Side-chain changes in a minibinder against a penicillin-binding C-terminal domain

A binder to this site had to accommodate greasy side chains interspersed with charged and polar ones, covering the former without stranding the latter away from water. The target was a penicillin-binding C-terminal domain-containing protein from Geobacteraceae, and the binder had 87 residues. All structures and effects described here came from computational prediction rather than measurement.

Target sequence: MPRIAYPPERTIIVIDPDIPEANQLVFFEADNAGSTDIRWKLNGEVLPPGEQGRRWAPRPGKYDLALADNAGKVQDTVSFEVRGDVARHGDVTTRF

Starting binder: DPPERVKSLTFTVDFEGRTYTVTAFLVRLPDGTYLFEPIIDNDDVDDEDELLELILQALEEAIENASEEFTDEEKQKILRGAKLALQ

Predicted structure:
Amino acid sequence: MPRIAYPPERTIIVIDPDIPEANQLVFFEADNAGSTDIRWKLNGEVLPPGEQGRRWAPRPGKYDLALADNAGKVQDTVSFEVRGDVARHGDVTTRF
Amino acid sequence: DPPERVKSLTFTVDFEGRTYTVTAFLVRLPDGTYLFEPIIDNDDVDDEDELLELILQALEEAIENASEEFTDEEKQKILRGAKLALQ
């Protein structure tokens, strides 16, 4: 049965502004019993197939992630949130 | 390579007459740094920000109760992640 292994339901992912974006990508993961032909959907948008659609640069916000089969049928959904302060990369704006 | 969950901590929080089970993960990044990811097992939460604040307050006590399982550095990374989540 195709299932979303990561992120779990109601995960809060934290962005650390001291870590480069490329080093804190979110990797969507599925558990399924031999089906490898899946598509990710994030907030309703169908993501590219393969590795490009699975690796995601997080932005603060609330998200609905869906796992769909090759016929477009939704197999699993999770909701997760991203929090954190990305403004520290532009540190001049965070100084008073 | 994907981030690796290296340690976890499970505890409970009472909020508005309900008990929530929380699992927090310490996640190792490809550059050897760590992030904190709490997971709440309840689907029907009206005030997620207030619940998250209570979770993060309870986390300090929970990690102290599990102090033999974490290094001082790991504890500070988890607590830093909690501070970032509240911003």

The starting design, which could not be placed on the target with confidence, served as the first running best. All changes were made in the binder.

(1) Asp1Arg/Glu37Ala removed acids from the N-terminus and third strand, neither with an assignable contact. With these changes in place, the binder was predicted to underperform the running best. Its placement remained uncertain, leaving no structural explanation.

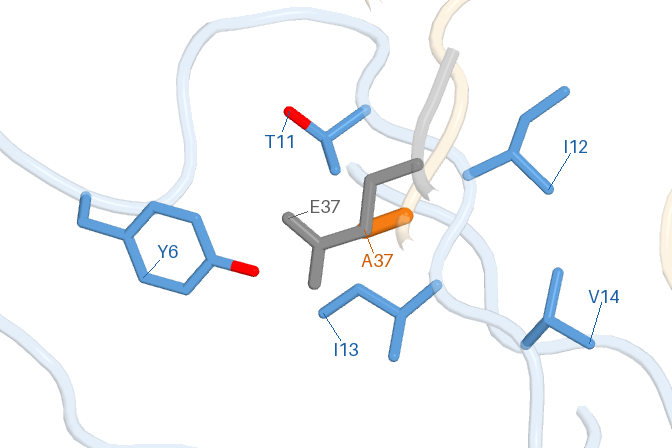
Glu37Ala near target Tyr6, Ile12 and Ile13, with the old side chain gray, the new one orange and target residues blue. Only one of the repeated predictions is pictured each time, with dashes for its possible hydrogen bonds; the text goes by what most predictions agree on, which may be fewer bonds.

(2) Arg5His/Pro38His/Gln87Glu altered the first strand, third strand and C-terminus, whose partners were likewise unknown. On assessment, the modelled binder fell short of the running best. No reliable arrangement emerged to show why.

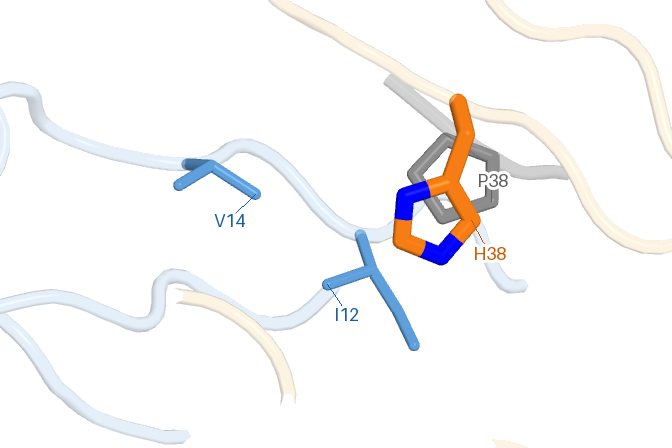
Pro38His with target Ile12 and Val14.

(3) Asp1Asn/Leu84Met neutralized the first side chain and put a more flexible one in the second helix; neither original had defined contacts. The pair appeared to impair predicted binding. The complex was again too uncertain to interpret.

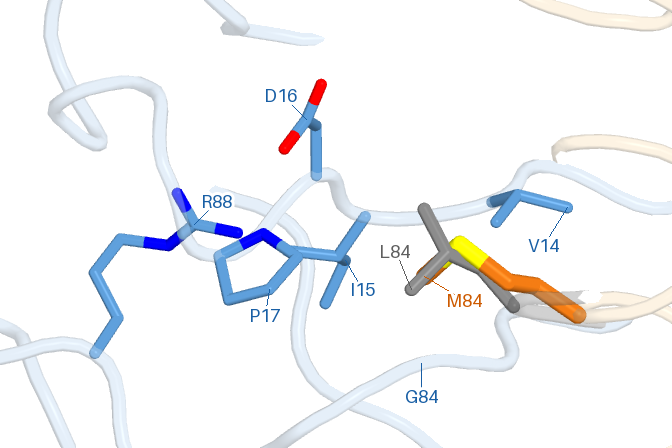
Leu84Met with target Val14, Asp16 and Pro17.

(4) Asp1Pro/Arg5Gln removed two opposite charges with no established partners near the N-terminus. Computed binding was down relative to the running best. No trustworthy interface formed, and the starting design was retained.

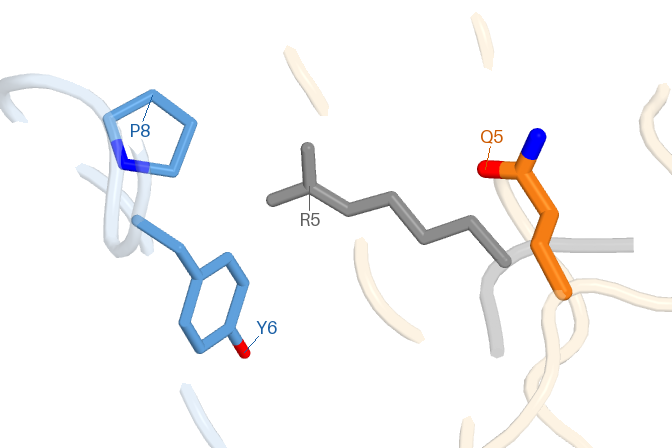
Arg5Gln with target Tyr6 and Pro8.

(5) Pro30Glu/Pro38Leu replaced prolines in the second and third strands, neither with a known contact. With both in place, the binder was predicted to outbind the running best, and succeeded it. An interface could now be resolved: Leu38 formed a backbone-to-backbone hydrogen bond with target Ile12, while Glu30 had no consistent partner. Proline lacks an amide hydrogen, so its removal at position 38 plausibly allowed strand pairing. Histidine there had not sufficed in mutant 2, so the side chain or the accompanying changes also mattered.

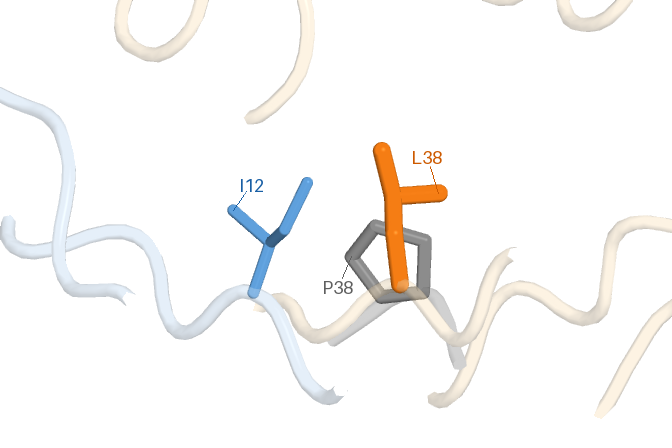
Pro38Leu with target Ile12.

(6) Ile39Phe/Arg80Ile changed a third-strand residue resting on target Pro8 and Thr11, and a second-helix residue salt-bridged to target Asp16 and Asp18. In the prediction, this mutant underperformed the running best. It could no longer be confidently placed. Lost charge pairing or crowding by the ring could have been responsible.

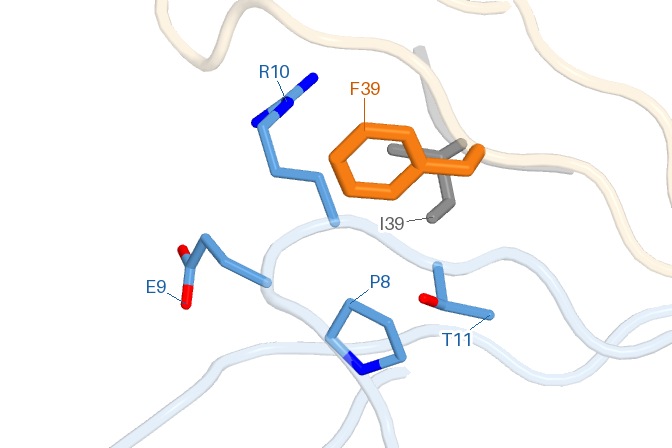
Ile39Phe with target Pro8, Arg10 and Thr11.

(7) Glu30Pro/Asp43Glu restored a proline where glutamate had no stable contact and lengthened a loop acid lying against target Arg10. The changes appeared to have no real effect on predicted binding and were not kept. Pro30 also lacked a partner, and Glu43 only grazed Arg10. Tolerance of Pro30 pointed to Pro38Leu as the useful change in mutant 5.

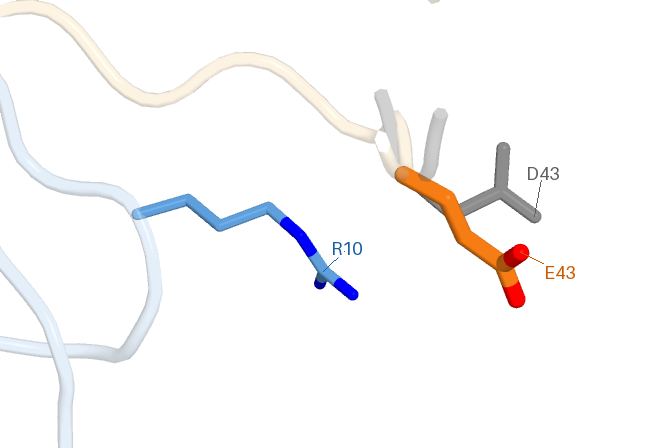
Asp43Glu with target Arg10.

(8) Arg5Phe/Phe36Tyr/Leu84Met affected three interface residues. Arg5 had packed against target Tyr6 and Pro8, Phe36 had paired backbones with and leaned on target Val14, and Leu84 had covered target Val14, Asp16 and Pro17. Modelled binding dropped below that of the running best. The arrangement became uncertain; a hydroxyl beside greasy Val14 was one possible cause among the three.

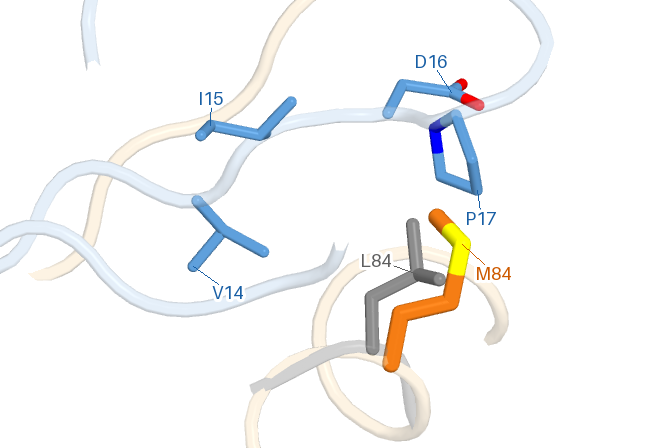
Leu84Met with target Val14, Ile15, Asp16 and Pro17.

(9) Ile39Val/Ile40Ala trimmed two third-strand residues, the first packed against target Pro8 and Thr11, the second just brushing target Arg10 and Ile12. So modified, the binder was predicted to roughly match the running best, which stayed. Val39 kept only Thr11, Ala40 still brushed Arg10, and binder Leu35 settled against target Gln24. The trimmed bulk evidently contributed little, or its loss was offset.

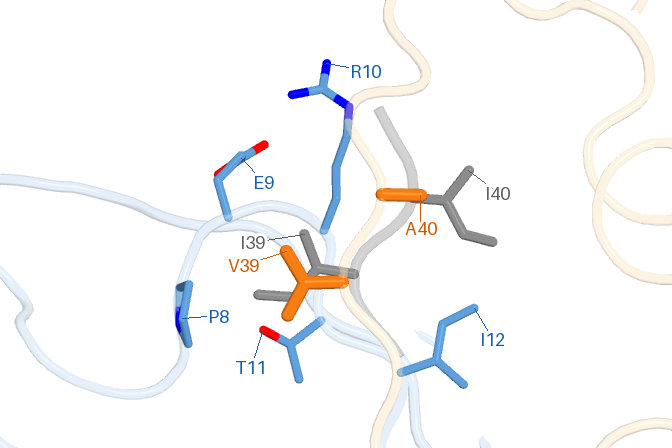
Ile39Val and Ile40Ala with target Pro8, Arg10, Thr11 and Ile12.

(10) Glu48Asn/Arg80Val neutralized two helical residues. Glu48 had formed a salt bridge with target Lys62 while lying near the like-charged target Glu81, and Arg80 had paired with target Asp16 and Asp18. The mutant was computed to bind less well than the running best. As in mutant 6, no dependable placement remained, suggesting a role for Arg80, although it was never changed alone.

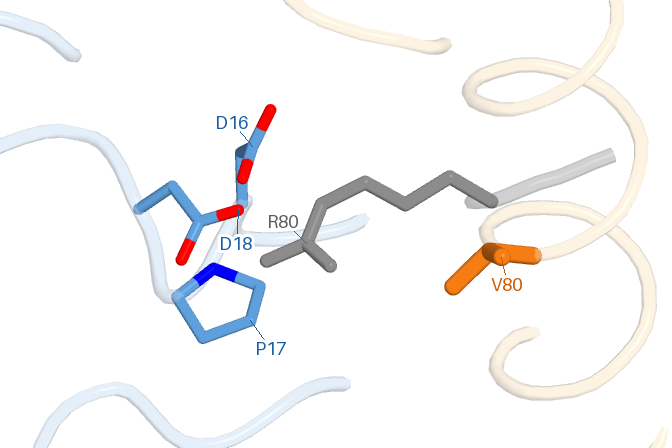
Arg80Val with target Asp16, Pro17 and Asp18.

(11) Arg5His/Ala85Tyr replaced the arginine on target Tyr6 and Pro8, and a second-helix alanine that touched target Val14 and hydrogen-bonded through its backbone to target Arg83. The combination appeared to weaken predicted binding. The interface lost definition, perhaps because tyrosine could not fit where a methyl group had, though His5 may have contributed.

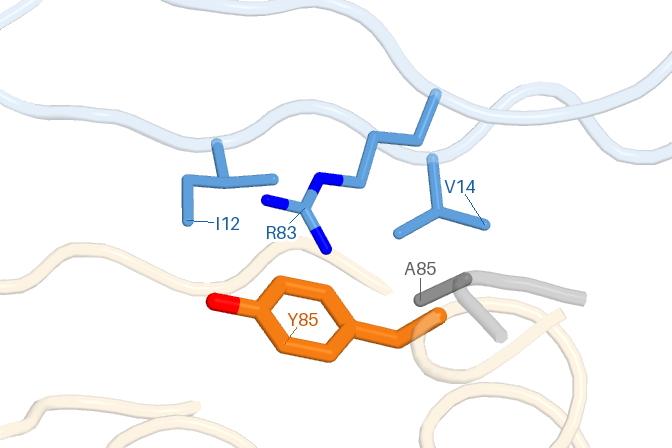
Ala85Tyr with target Ile12, Val14 and Arg83.

(12) Asp31Glu/Leu35Arg changed a loop residue that touched and hydrogen-bonded to target Asn23, and a third-strand residue only skimming target Val14, Ile15 and Gln24. Predicted binding rose far above that of the running best, and both changes were carried forward. Arg35 lay against target Ile13 and hydrogen-bonded to the backbone of target Gln24 and Leu25, whereas Glu31 held no steady contact. Binder Thr33 and Leu38 gained packing on target Ile19 and Ile12, respectively. Arginine was the likelier contributor, since its aliphatic stem can cover a hydrophobic residue while its tip reaches backbone carbonyls.

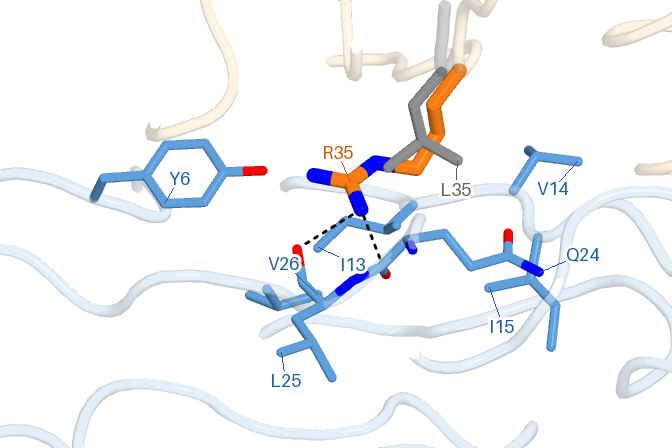
Leu35Arg with target Ile13, Gln24 and Leu25.

(13) Thr33Tyr/Gly81Leu enlarged a third-strand residue resting on target Ile19 and a second-helix residue scarcely reaching target Val14. With the pair in place, the binder was expected to outbind the running best, and replaced it. Tyr33 spread across target Ile19, Pro20 and Asn23, while Leu81 only grazed target Val14 and Asp16. Binder Ile39 gained target Arg10, and Glu48 paired with target Arg83; binder Leu29, Arg80 and Leu84 lost target Ile19, Asp18 and Pro17, respectively. Broader coverage of the loop by the aromatic ring offered a reasonable, unisolated explanation.

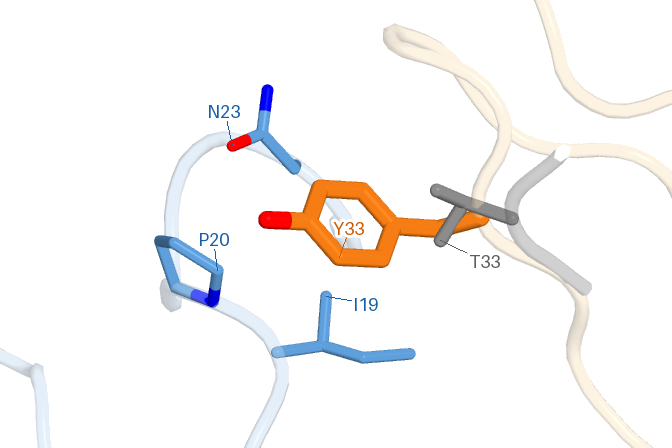
Thr33Tyr with target Ile19, Pro20 and Asn23.

(14) Pro3Leu/Thr19Ser/Glu69Pro altered a loop proline lying on target Phe27 and two residues without persistent contacts, in the second strand and a loop. When assessed, the modelled binder outperformed the running best, and all three changes were kept. Leu3 reached both target Tyr6 and Phe27, while binder Arg5 left Tyr6. Ser19 and Pro69 still had no steady partners. Leucine probably suited the two aromatic rings, although effects on the binder's fold could not be excluded.

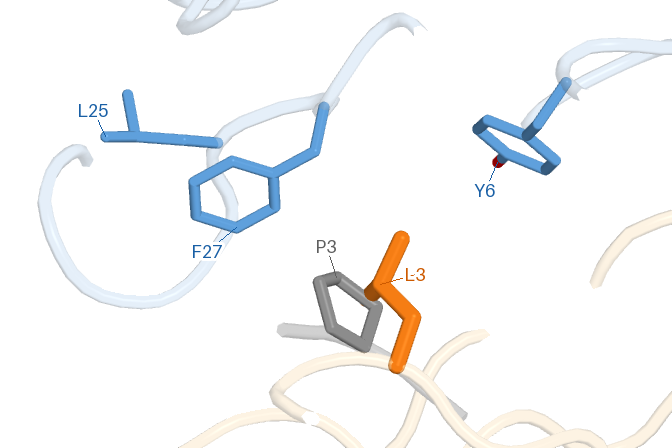
Pro3Leu with target Tyr6, Leu25 and Phe27.

(15) Ile40Glu/Glu48Asn changed the residue lightly touching target Arg10 and Ile12, and the acid paired with target Arg83 near Glu81. The changes appeared to impair predicted binding severely. Glu40 made a backbone hydrogen bond to Arg10, but Asn48 had no lasting contact and binder Ile39 lost Arg10. The missing salt bridge, or a new charge near hydrophobic Ile12, may have been costly.

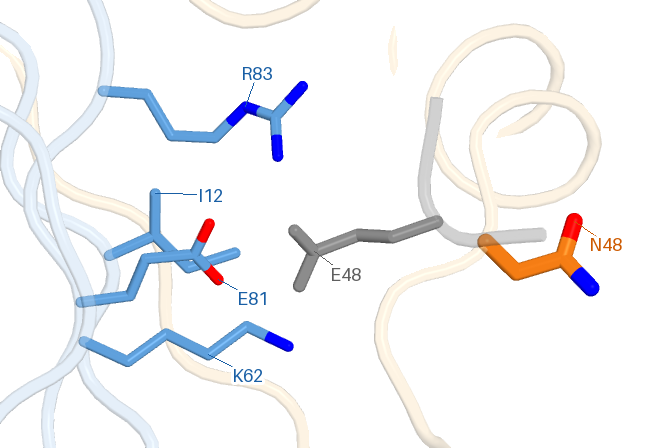
Glu48Asn with target Lys62, Glu81 and Arg83.

(16) Leu29Arg/Leu38Tyr/Asp49Pro replaced a second-strand leucine on target Gln24, the leucine paired with and packed on target Ile12, and a first-helix acid salt-bridged to target Arg83. Computed binding fell far below that of the running best. Arg29 hydrogen-bonded to target Tyr6, and Tyr38 kept its Ile12 contacts while adding target Val14. However, binder Glu48, Pro49 and Leu52 all lacked their positions' former contacts with Arg83. New salt bridges, from binder Asp46 to Arg83 and binder Lys77 to target Asp16, did not compensate, and binder Asp1 approached the like-charged target Glu29. Proline may have disturbed the helix, though the other changes could share responsibility.

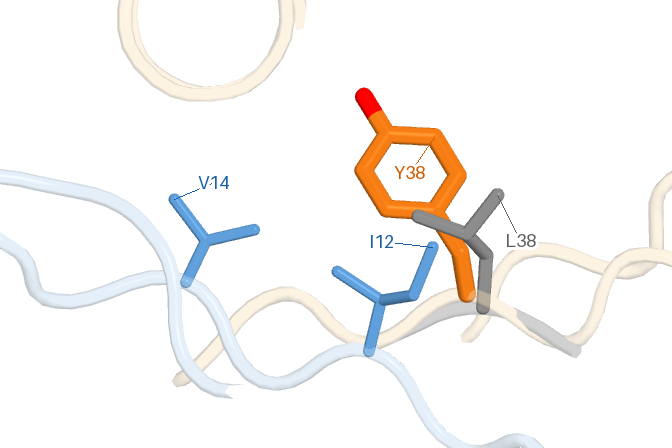
Leu38Tyr with target Ile12 and Val14.

The best design overall was mutant 14, with a confidently modelled interface and predicted binding far better than the start. It carried Pro3Leu/Thr19Ser/Pro30Glu/Asp31Glu/Thr33Tyr/Leu35Arg/Pro38Leu/Glu69Pro/Gly81Leu.

Final binder: DPLERVKSLTFTVDFEGRSYTVTAFLVRLEEGYYRFELIIDNDDVDDEDELLELILQALEEAIENASEPFTDEEKQKILRLAKLALQ

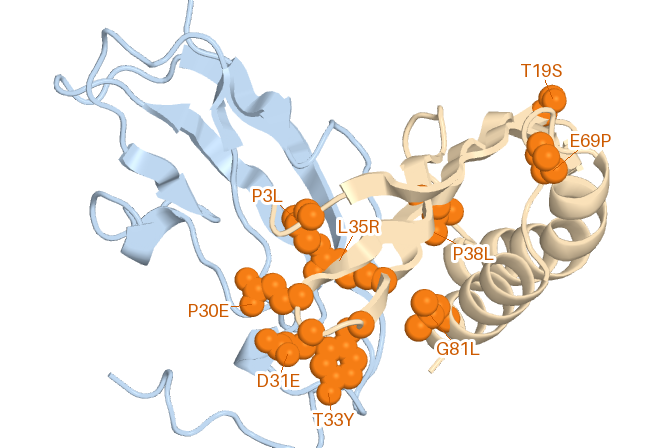
The final complex, with the target pale blue, the binder pale orange and side chains differing from the start as orange spheres.

The predictions favored a binder strand paired with target Ile12 and Val14 through the backbones of Leu38 and Phe36, whose hydrophobic side chains covered the same residues. Beside it, they favored binder Arg35, lying on target Ile13 and hydrogen-bonding to target Tyr6 and the Gln24 backbone. An aromatic at binder position 33 suited target Ile19 and Pro20, and leucine at position 3 suited target Tyr6 and Phe27. Complementary charges flanked this core, with binder Glu48 and Asp49 facing target Arg83, and binder Arg80 facing target Asp16. Although the evidence came from combined changes, the predictions argued against proline at binder position 38 or 49, large rings at 39 or 85, and removal of the charges at 48 and 80.